The target is a helix-turn-helix domain-containing protein from Mycobacteriales.

Target sequence: MTKHQTDTSAALDRIASSPTADVEDVAAVFGVGRSTGYAAVKAGEWPVIKVRGRVRIPTAWVREQLRLDVAEPAVAAG

Starting nanobody (VHH), numbered sequentially along the chain: QVQLAESGGGLVQAGGSLRLSCAASGRTVTIGAVGWFRQAPGKERDFVAGILIAFDLTYYADSVKGRFTITRDNYKNTLYLQMDSLKPEDTAVYYCKGLIFDERTLRLFRVWGQGTLVTVSS

Co-folded model of the target and the binder:
Amino acid sequence: MTKHQTDTSAALDRIASSPTADVEDVAAVFGVGRSTGYAAVKAGEWPVIKVRGRVRIPTAWVREQLRLDVAEPAVAAG
Amino acid sequence: QVQLAESGGGLVQAGGSLRLSCAASGRTVTIGAVGWFRQAPGKERDFVAGILIAFDLTYYADSVKGRFTITRDNYKNTLYLQMDSLKPEDTAVYYCKGLIFDERTLRLFRVWGQGTLVTVSS
Repeated sequence: MTKHQTDTSAALDRIASSPTADVEDVAAVFGVGRSTGYAAVKAGEWPVIKVRGRVRIPTAWVREQLRLDVAEPAVAAG
Repeated sequence: QVQLAESGGGLVQAGGSLRLSCAASGRTVTIGAVGWFRQAPGKERDFVAGILIAFDLTYYADSVKGRFTITRDNYKNTLYLQMDSLKPEDTAVYYCKGLIFDERTLRLFRVWGQGTLVTVSS
């Protein structure tokens, strides 16, 4: 079963310690469901890397999205 | 459209307390993280406190540790900044900043609130 692999605490640890994370971990970190995470990947909204046929997300990108200690403008003109 | 709104600012004497609110309005979105910032006149906007919502993990600037506390009301979907032991140097416009996931467009983006003024007099 995937309980401890998708545990919110464990997901954050994996994102901090590995160069890539699976889609479920990234979804948990952003507070969205697993199916929503895969939809975002399919739509091209999250960067992906294929590793041995598995879809992985670069954790550097995840950490950059979570940075709240920077006071820069949140949105470029869109 | 998604907007954040701060409230609860005002005039308070040194040593007093205020509670600021940050609430989302507009269509249903998921808020992944929220940060509080403040800007005194003529200064940069500085980080005050933040929370990663899914983890209930809070963190604070050194200048406010032990005096400010982030709390949530999940029933009202509102985030609060409890500010105790206020000092004149806490005087600033306070902003909340949210990391937003829009389930309709599947986009992740950041939104600032409009700000609420806190004035601490001696």

All structures and binding changes here are computed predictions, not experimental observations.

Does p.Arg107Lys give the nanobody better predicted affinity than the starting design has?

Result: Yes, better affinity. In CDR3, Arg107 only grazes target Glu45, whereas lysine forms a salt bridge with it. Both are positively charged, so the gain probably reflects how well lysine places its charge. This mutant becomes the current lead.

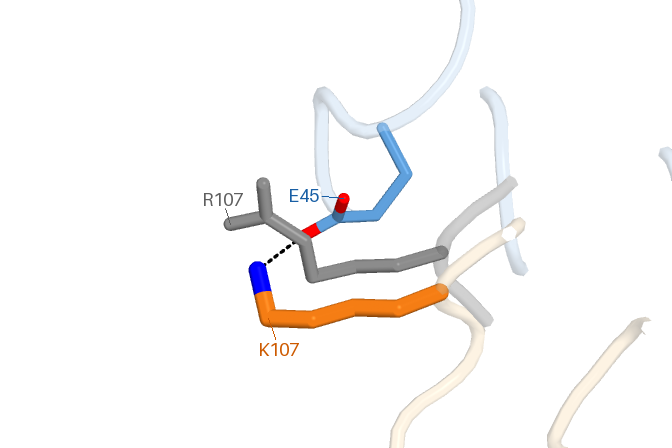
p.Arg107Lys beside target Glu45, with the old side chain gray, the new one orange and target residues blue. These views use one predicted model apiece and draw its polar contacts as dashes; only those that persist from model to model count as bonds in the text.

Suppose p.Leu57Tyr and p.Leu106Tyr are introduced. What happens to predicted binding?

Result: Binding stays about level, and the lead is unchanged. In CDR3, Leu106 rests against target Ala39 and Ala40, and the larger tyrosine also reaches Thr36, Ala43 and Glu45. In CDR2, position 57 loses its faint touch on target Leu12. Covering more surface brings no net gain here.

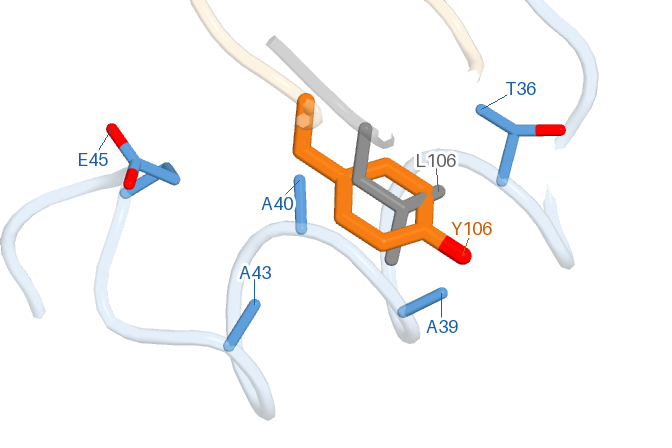
p.Leu106Tyr with target Thr36, Ala39, Ala40, Ala43 and Glu45.

Do p.Leu99Phe and p.Phe101Leu reduce the modelled affinity?

Result: Yes, sharply, and both are dropped. In the current lead's CDR3, Leu99 sits against target Phe30, Gln65 and Leu66, and Phe101 against Val32, Thr36 and Trp46. The mutant cannot be placed reliably on the target. Swapping the residues preserves their hydrophobicity, so shape probably matters at one site or both.

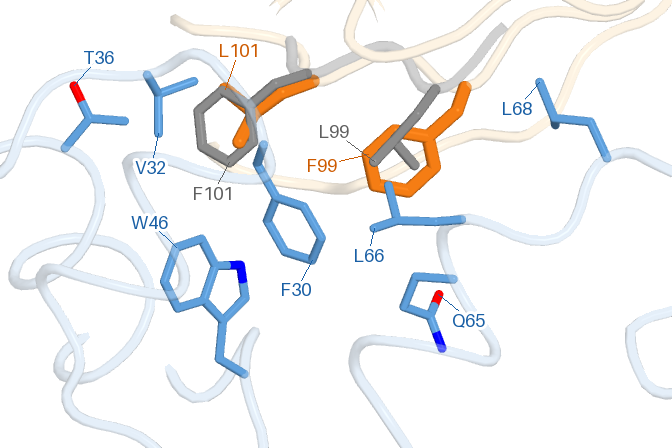
p.Leu99Phe and p.Phe101Leu with target Phe30, Val32, Thr36, Trp46, Gln65, Leu66 and Leu68.

Is p.Arg110Tyr expected to hurt or help binding?

Result: Neither, and the lead stands. Arg110 in CDR3 lies against target Gln65 and hydrogen-bonds to it. Tyrosine keeps the packing and bonds to that residue's backbone, which suggests that a positive charge is dispensable here.

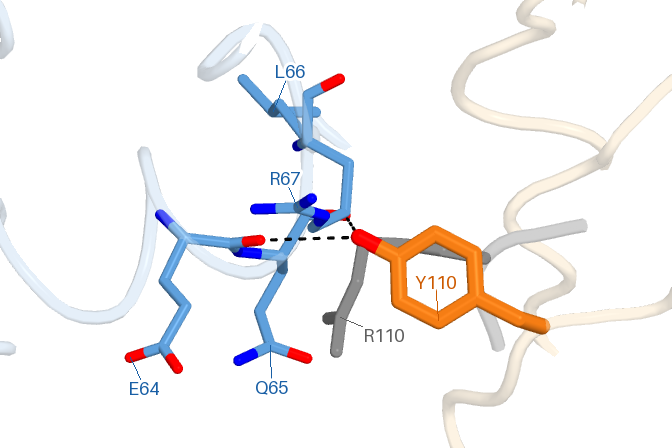
p.Arg110Tyr with target Glu64, Gln65, Leu66 and Arg67.

Is predicted complex formation favoured or disfavoured by p.Ala33Pro, p.Leu106Gly and p.Leu108Phe?

Result: Strongly disfavoured, so none is kept. In the current lead, Ala33 in CDR1 has no stable contact, Leu106 covers target Ala39 and Ala40, and Leu108 in CDR3 meets target Phe30, Trp61 and Gln65. No dependable binding arrangement emerges. Proline restricts the backbone, glycine removes a packing side chain and phenylalanine adds bulk; any could be responsible.

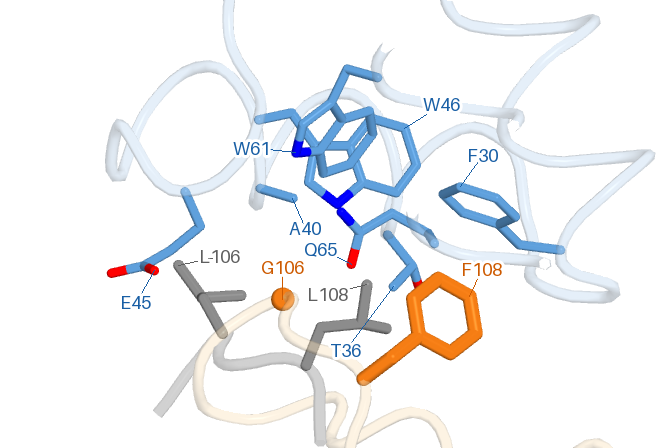
p.Leu108Phe and p.Leu106Gly with target Phe30, Thr36, Ala40, Glu45, Trp46, Trp61 and Gln65.

Do p.Leu52Val, p.Phe55Met and p.Leu99Tyr give better predicted affinity than the current lead has?

Result: No, far poorer affinity, and the lead stays. Its CDR2 residues Leu52 and Phe55 touch target Leu12 and Thr8 respectively, while Leu99 meets Phe30, Gln65 and Leu66. The mutant's position on the target is uncertain. A ring at binder position 99 again accompanies a large loss, hinting at crowding, though the CDR2 replacements may contribute.

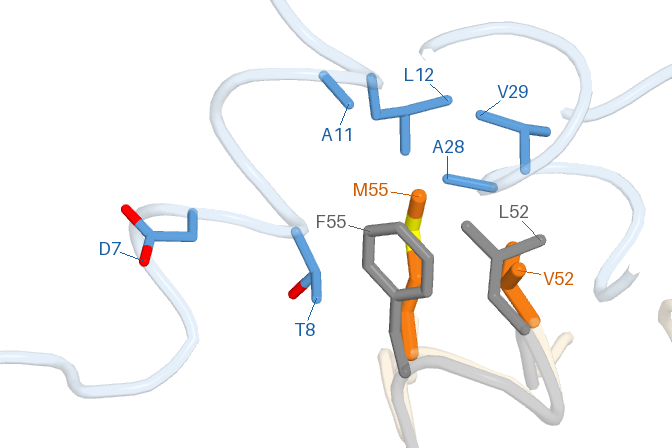
p.Phe55Met and p.Leu52Val with target Asp7, Thr8, Ala11, Leu12, Ala28 and Val29.

What happens to modelled binding with p.Gly32Pro, p.Leu52Ile and p.Arg110Tyr?

Result: Binding increases, and all three enter the current lead. In CDR1, Gly32 only brushes target Val29 and Phe30, whereas proline packs against Phe30 and may stiffen the loop. Position 52 trades packing on target Leu12 for light touches on Val29 and Leu66. Tyr110 again bonds to the target's Gln65 backbone. Elsewhere, Lys107 adds packing on target Glu45, while binder Thr30, Leu99 and Leu108 lose some contact. Since p.Arg110Tyr alone was neutral, the gain probably involves the other replacements or the combination.

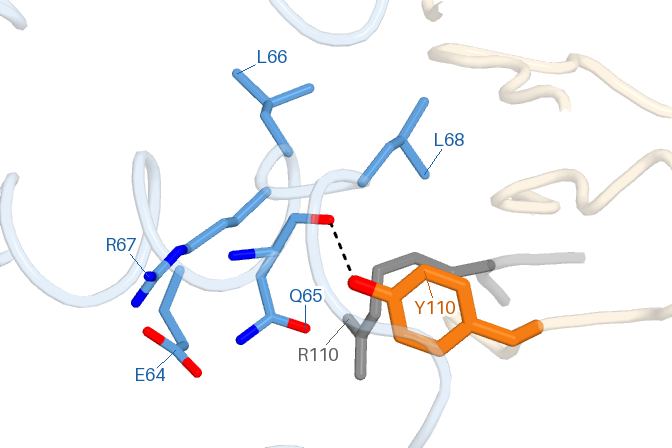
p.Arg110Tyr with target Glu64, Gln65, Leu66, Arg67 and Leu68.

Do p.Val34Glu and p.Phe55Ala reduce the predicted affinity?

Result: No, they raise it, and the current lead takes both. Position 34 in CDR1 skims target Leu68 before and after. Phe55 packs against target Thr8, Leu12 and Val29, while alanine only brushes Thr8, Ser9 and Leu12. The contacts do not explain the gain, but the ring at 55 appears unnecessary.

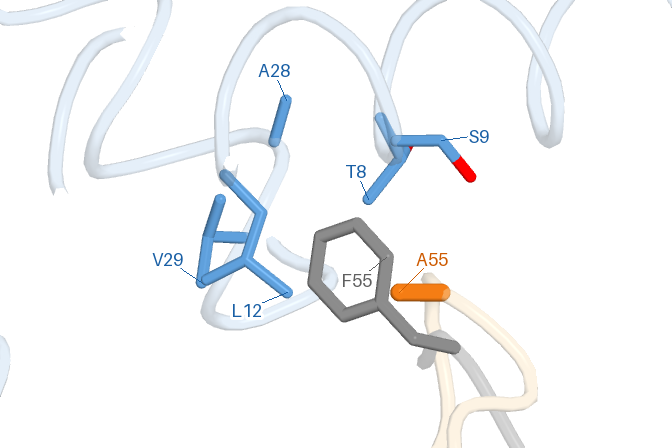
p.Phe55Ala with target Thr8, Ser9, Leu12, Ala28 and Val29.

Is p.Leu106Tyr on its own expected to hurt or help binding?

Result: Neither, so leucine stays. Tyrosine again extends the contact from target Ala39 and Ala40 to Thr36, Ala43 and Glu45. Leucine may already supply the useful hydrophobic cover for those two small side chains.

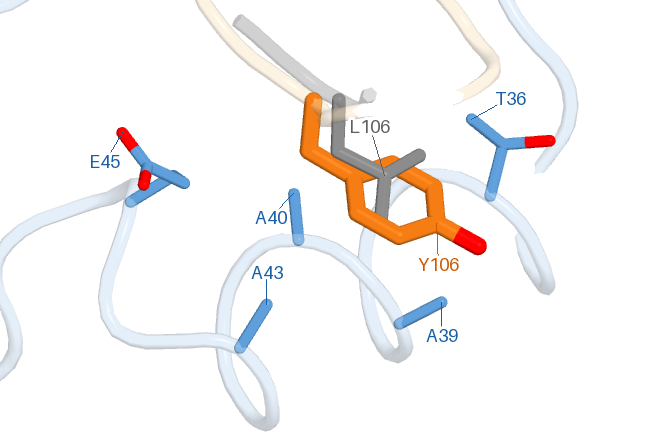
p.Leu106Tyr with target Thr36, Ala39, Ala40, Ala43 and Glu45.

Do p.Pro32Tyr, p.Tyr59Leu and p.Leu108Tyr favour or disfavour the modelled complex?

Result: They strongly disfavour it and are discarded. In the current lead, Pro32 and Leu108 both meet target Phe30, Leu108 also meets Trp61, and Tyr59 in CDR2 hydrogen-bonds to the target's Leu68 backbone. The mutant yields no trustworthy placement. Two new rings may crowd target Phe30, and leucine lacks tyrosine's bonding hydroxyl, but these effects cannot be separated.

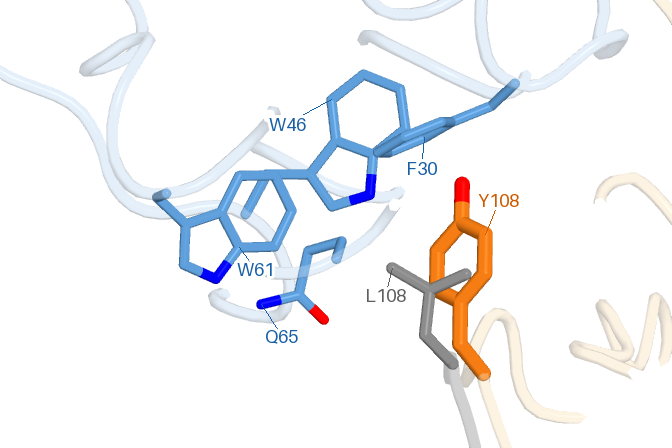
p.Leu108Tyr with target Phe30, Trp46, Trp61 and Gln65.

Do p.Ala54Ser, p.Leu99Gly and p.Leu108Met improve on the current lead's predicted affinity?

Result: No, affinity is much poorer, and none is retained. In CDR2, Ser54 turns alanine's glancing contacts into a hydrogen bond with the target's Val29 backbone. Position 99 loses its packing on target Gln65 and merely grazes Leu68. Met108 keeps target Phe30 but exchanges Trp61 for Gln65. Binder Glu103 and Tyr110 also gain contacts, yet the additions apparently cannot offset disturbed CDR3 packing.

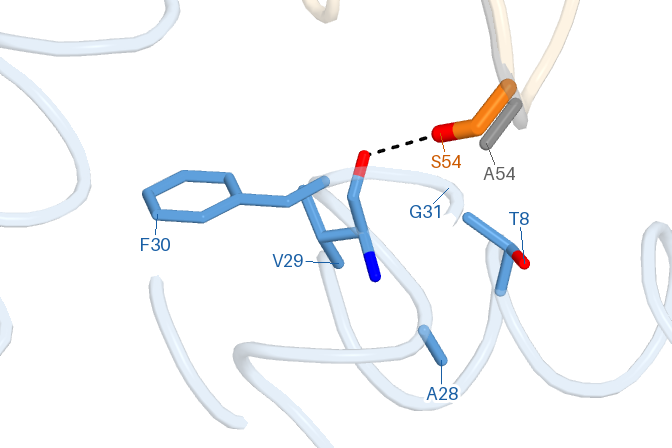
p.Ala54Ser with target Thr8, Ala28, Val29, Phe30 and Gly31.

Suppose p.Thr30Gly, p.Ile52Leu and p.Leu99Ile are introduced. What happens to predicted binding?

Result: Binding falls steeply, leaving the lead as it is. Thr30 in CDR1 packs against target Gly31 and Val32, which glycine hardly touches. Leu52 keeps target Leu12 but loses Leu66, and Ile99 shifts from target Gln65 to Leu66 and Leu68. Binder Phe37 and Tyr59 gain contacts, so the nanobody may be settling differently. No single replacement can be blamed.

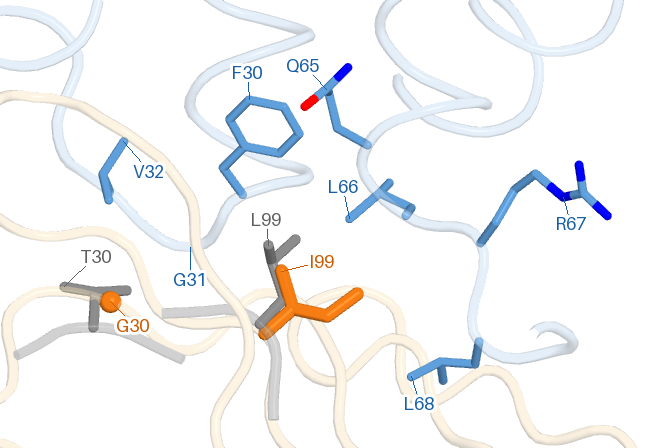
p.Leu99Ile and p.Thr30Gly with target Phe30, Gly31, Val32, Gln65, Leu66, Arg67 and Leu68.

Do p.Asp102Ser and p.Leu106Tyr reduce the computed affinity?

Result: No, they leave it about as it is, and neither is adopted. Position 102 in CDR3 has no lasting target contact with either side chain. Tyr106 makes the same broad contact as before, and Leu108 regains target Gln65. As p.Leu106Tyr alone was neutral, the charge at 102 seems to matter little.

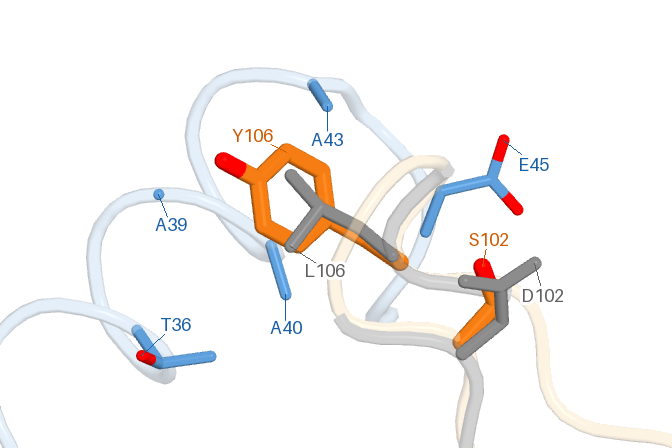
p.Leu106Tyr and p.Asp102Ser, with target Thr36, Ala39, Ala40, Ala43 and Glu45.

Are p.Thr28Asn and p.Leu57Tyr expected to hurt or help binding?

Result: They help, and both join the current lead. Position 28 in CDR1 has no consistent contact either way. Tyr57 packs against target Leu12, which leucine only grazed, and framework Phe37 gains target Asp69. Tyr57 made no steady contact in the earlier mutant, so its fit may depend on the intervening replacements, including those at nearby 52 and 55. An indirect contribution from Asn28 remains possible.

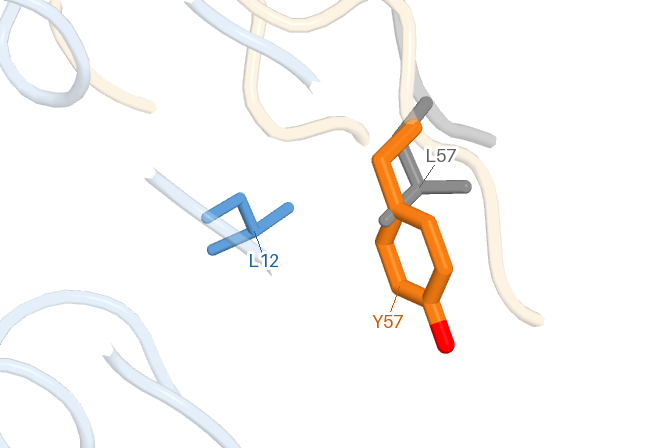
p.Leu57Tyr with target Leu12.

Is predicted complex formation favoured or disfavoured by p.Thr30Ser and p.Gly35Pro?

Result: Heavily disfavoured, and the lead is unchanged. Lacking threonine's methyl group, Ser30 only skims target Gly31 and Val32. In CDR1, Pro35 loses glycine's slight touch on target Leu68. That leucine loses binder Ala33 and Phe37 and meets Ile52 and Tyr59 instead, while binder Lys97 approaches the like-charged target Arg67. Weaker packing at 30 or a backbone distorted by proline could explain the loss.

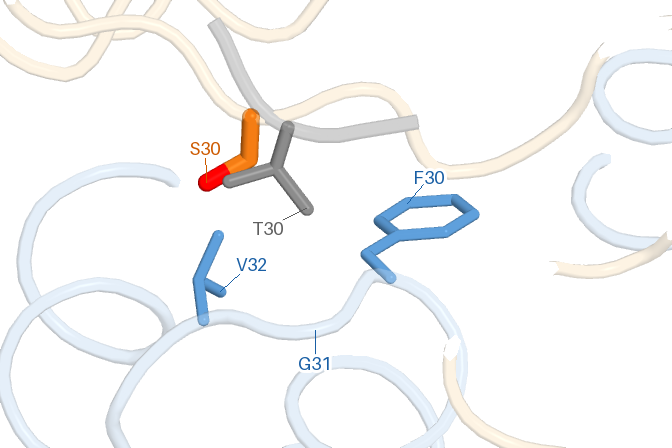
p.Thr30Ser with target Phe30, Gly31 and Val32.

Does p.Leu108Thr give better predicted affinity than the current lead has?

Result: No, about equal affinity, so it is not kept. Leucine packs against target Phe30 and Trp61, while threonine only brushes Phe30 and Gln65. Other contacts shift, with binder Ala54 gaining target Val29 and Tyr59 gaining Arg67, which may compensate. Leucine's packing at 108 therefore seems dispensable.

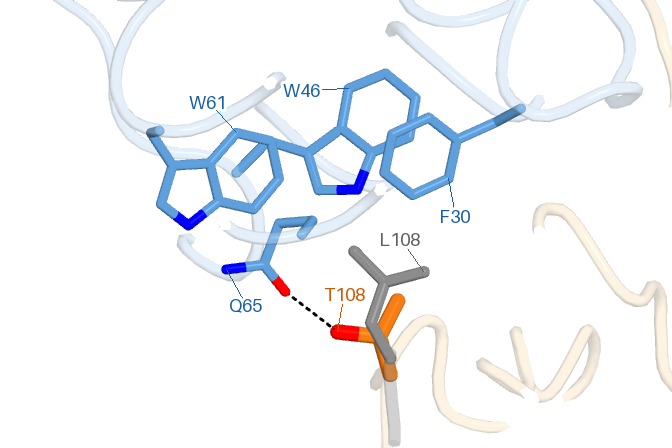
p.Leu108Thr with target Phe30, Trp46, Trp61 and Gln65.

The best design overall carries p.Thr28Asn, p.Gly32Pro, p.Val34Glu, p.Leu52Ile, p.Phe55Ala, p.Leu57Tyr, p.Arg107Lys and p.Arg110Tyr. It is predicted to bind far better than the starting nanobody, with a confidently modelled interface.

Final sequence: QVQLAESGGGLVQAGGSLRLSCAASGRNVTIPAEGWFRQAPGKERDFVAGIIIAADYTYYADSVKGRFTITRDNYKNTLYLQMDSLKPEDTAVYYCKGLIFDERTLKLFYVWGQGTLVTVSS

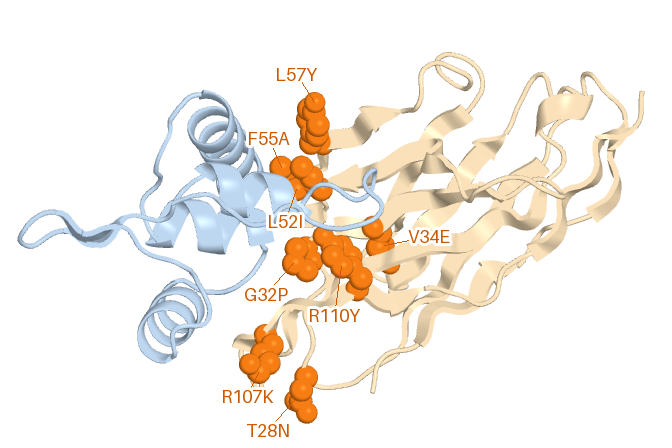
The final complex, with the target pale blue, the binder pale orange and side chains that differ from the start as orange spheres.

What does this target want from a binder?

The predictions favour well-fitted hydrophobic packing with a few polar anchors. Lysine at binder position 107, paired with target Glu45, is the only gain isolated to one replacement. In CDR3, Leu99 meets target Gln65 and Leu66, Phe101 covers Val32, Thr36 and Trp46, Leu106 covers Ala39 and Ala40, and Leu108 meets Phe30 and Trp61. In CDR1, Thr30 rests on target Gly31 and Val32, and Pro32 on Phe30. In CDR2, Ile52 and Tyr57 share target Leu12, and alanine suffices at 55. Binder Ala33, Phe37, Phe47 and Lys97 surround target Leu68, while Tyr59 and Tyr110 bond to the backbone of target Leu68 and Gln65 respectively.

The predictions argue against replacing binder Leu99, shrinking Thr30, putting a ring at 108, or placing proline at 33 or 35, although each of these was tested only alongside other replacements. Extra contact alone is no reason to expect tighter binding, as tyrosine at 106 repeatedly shows.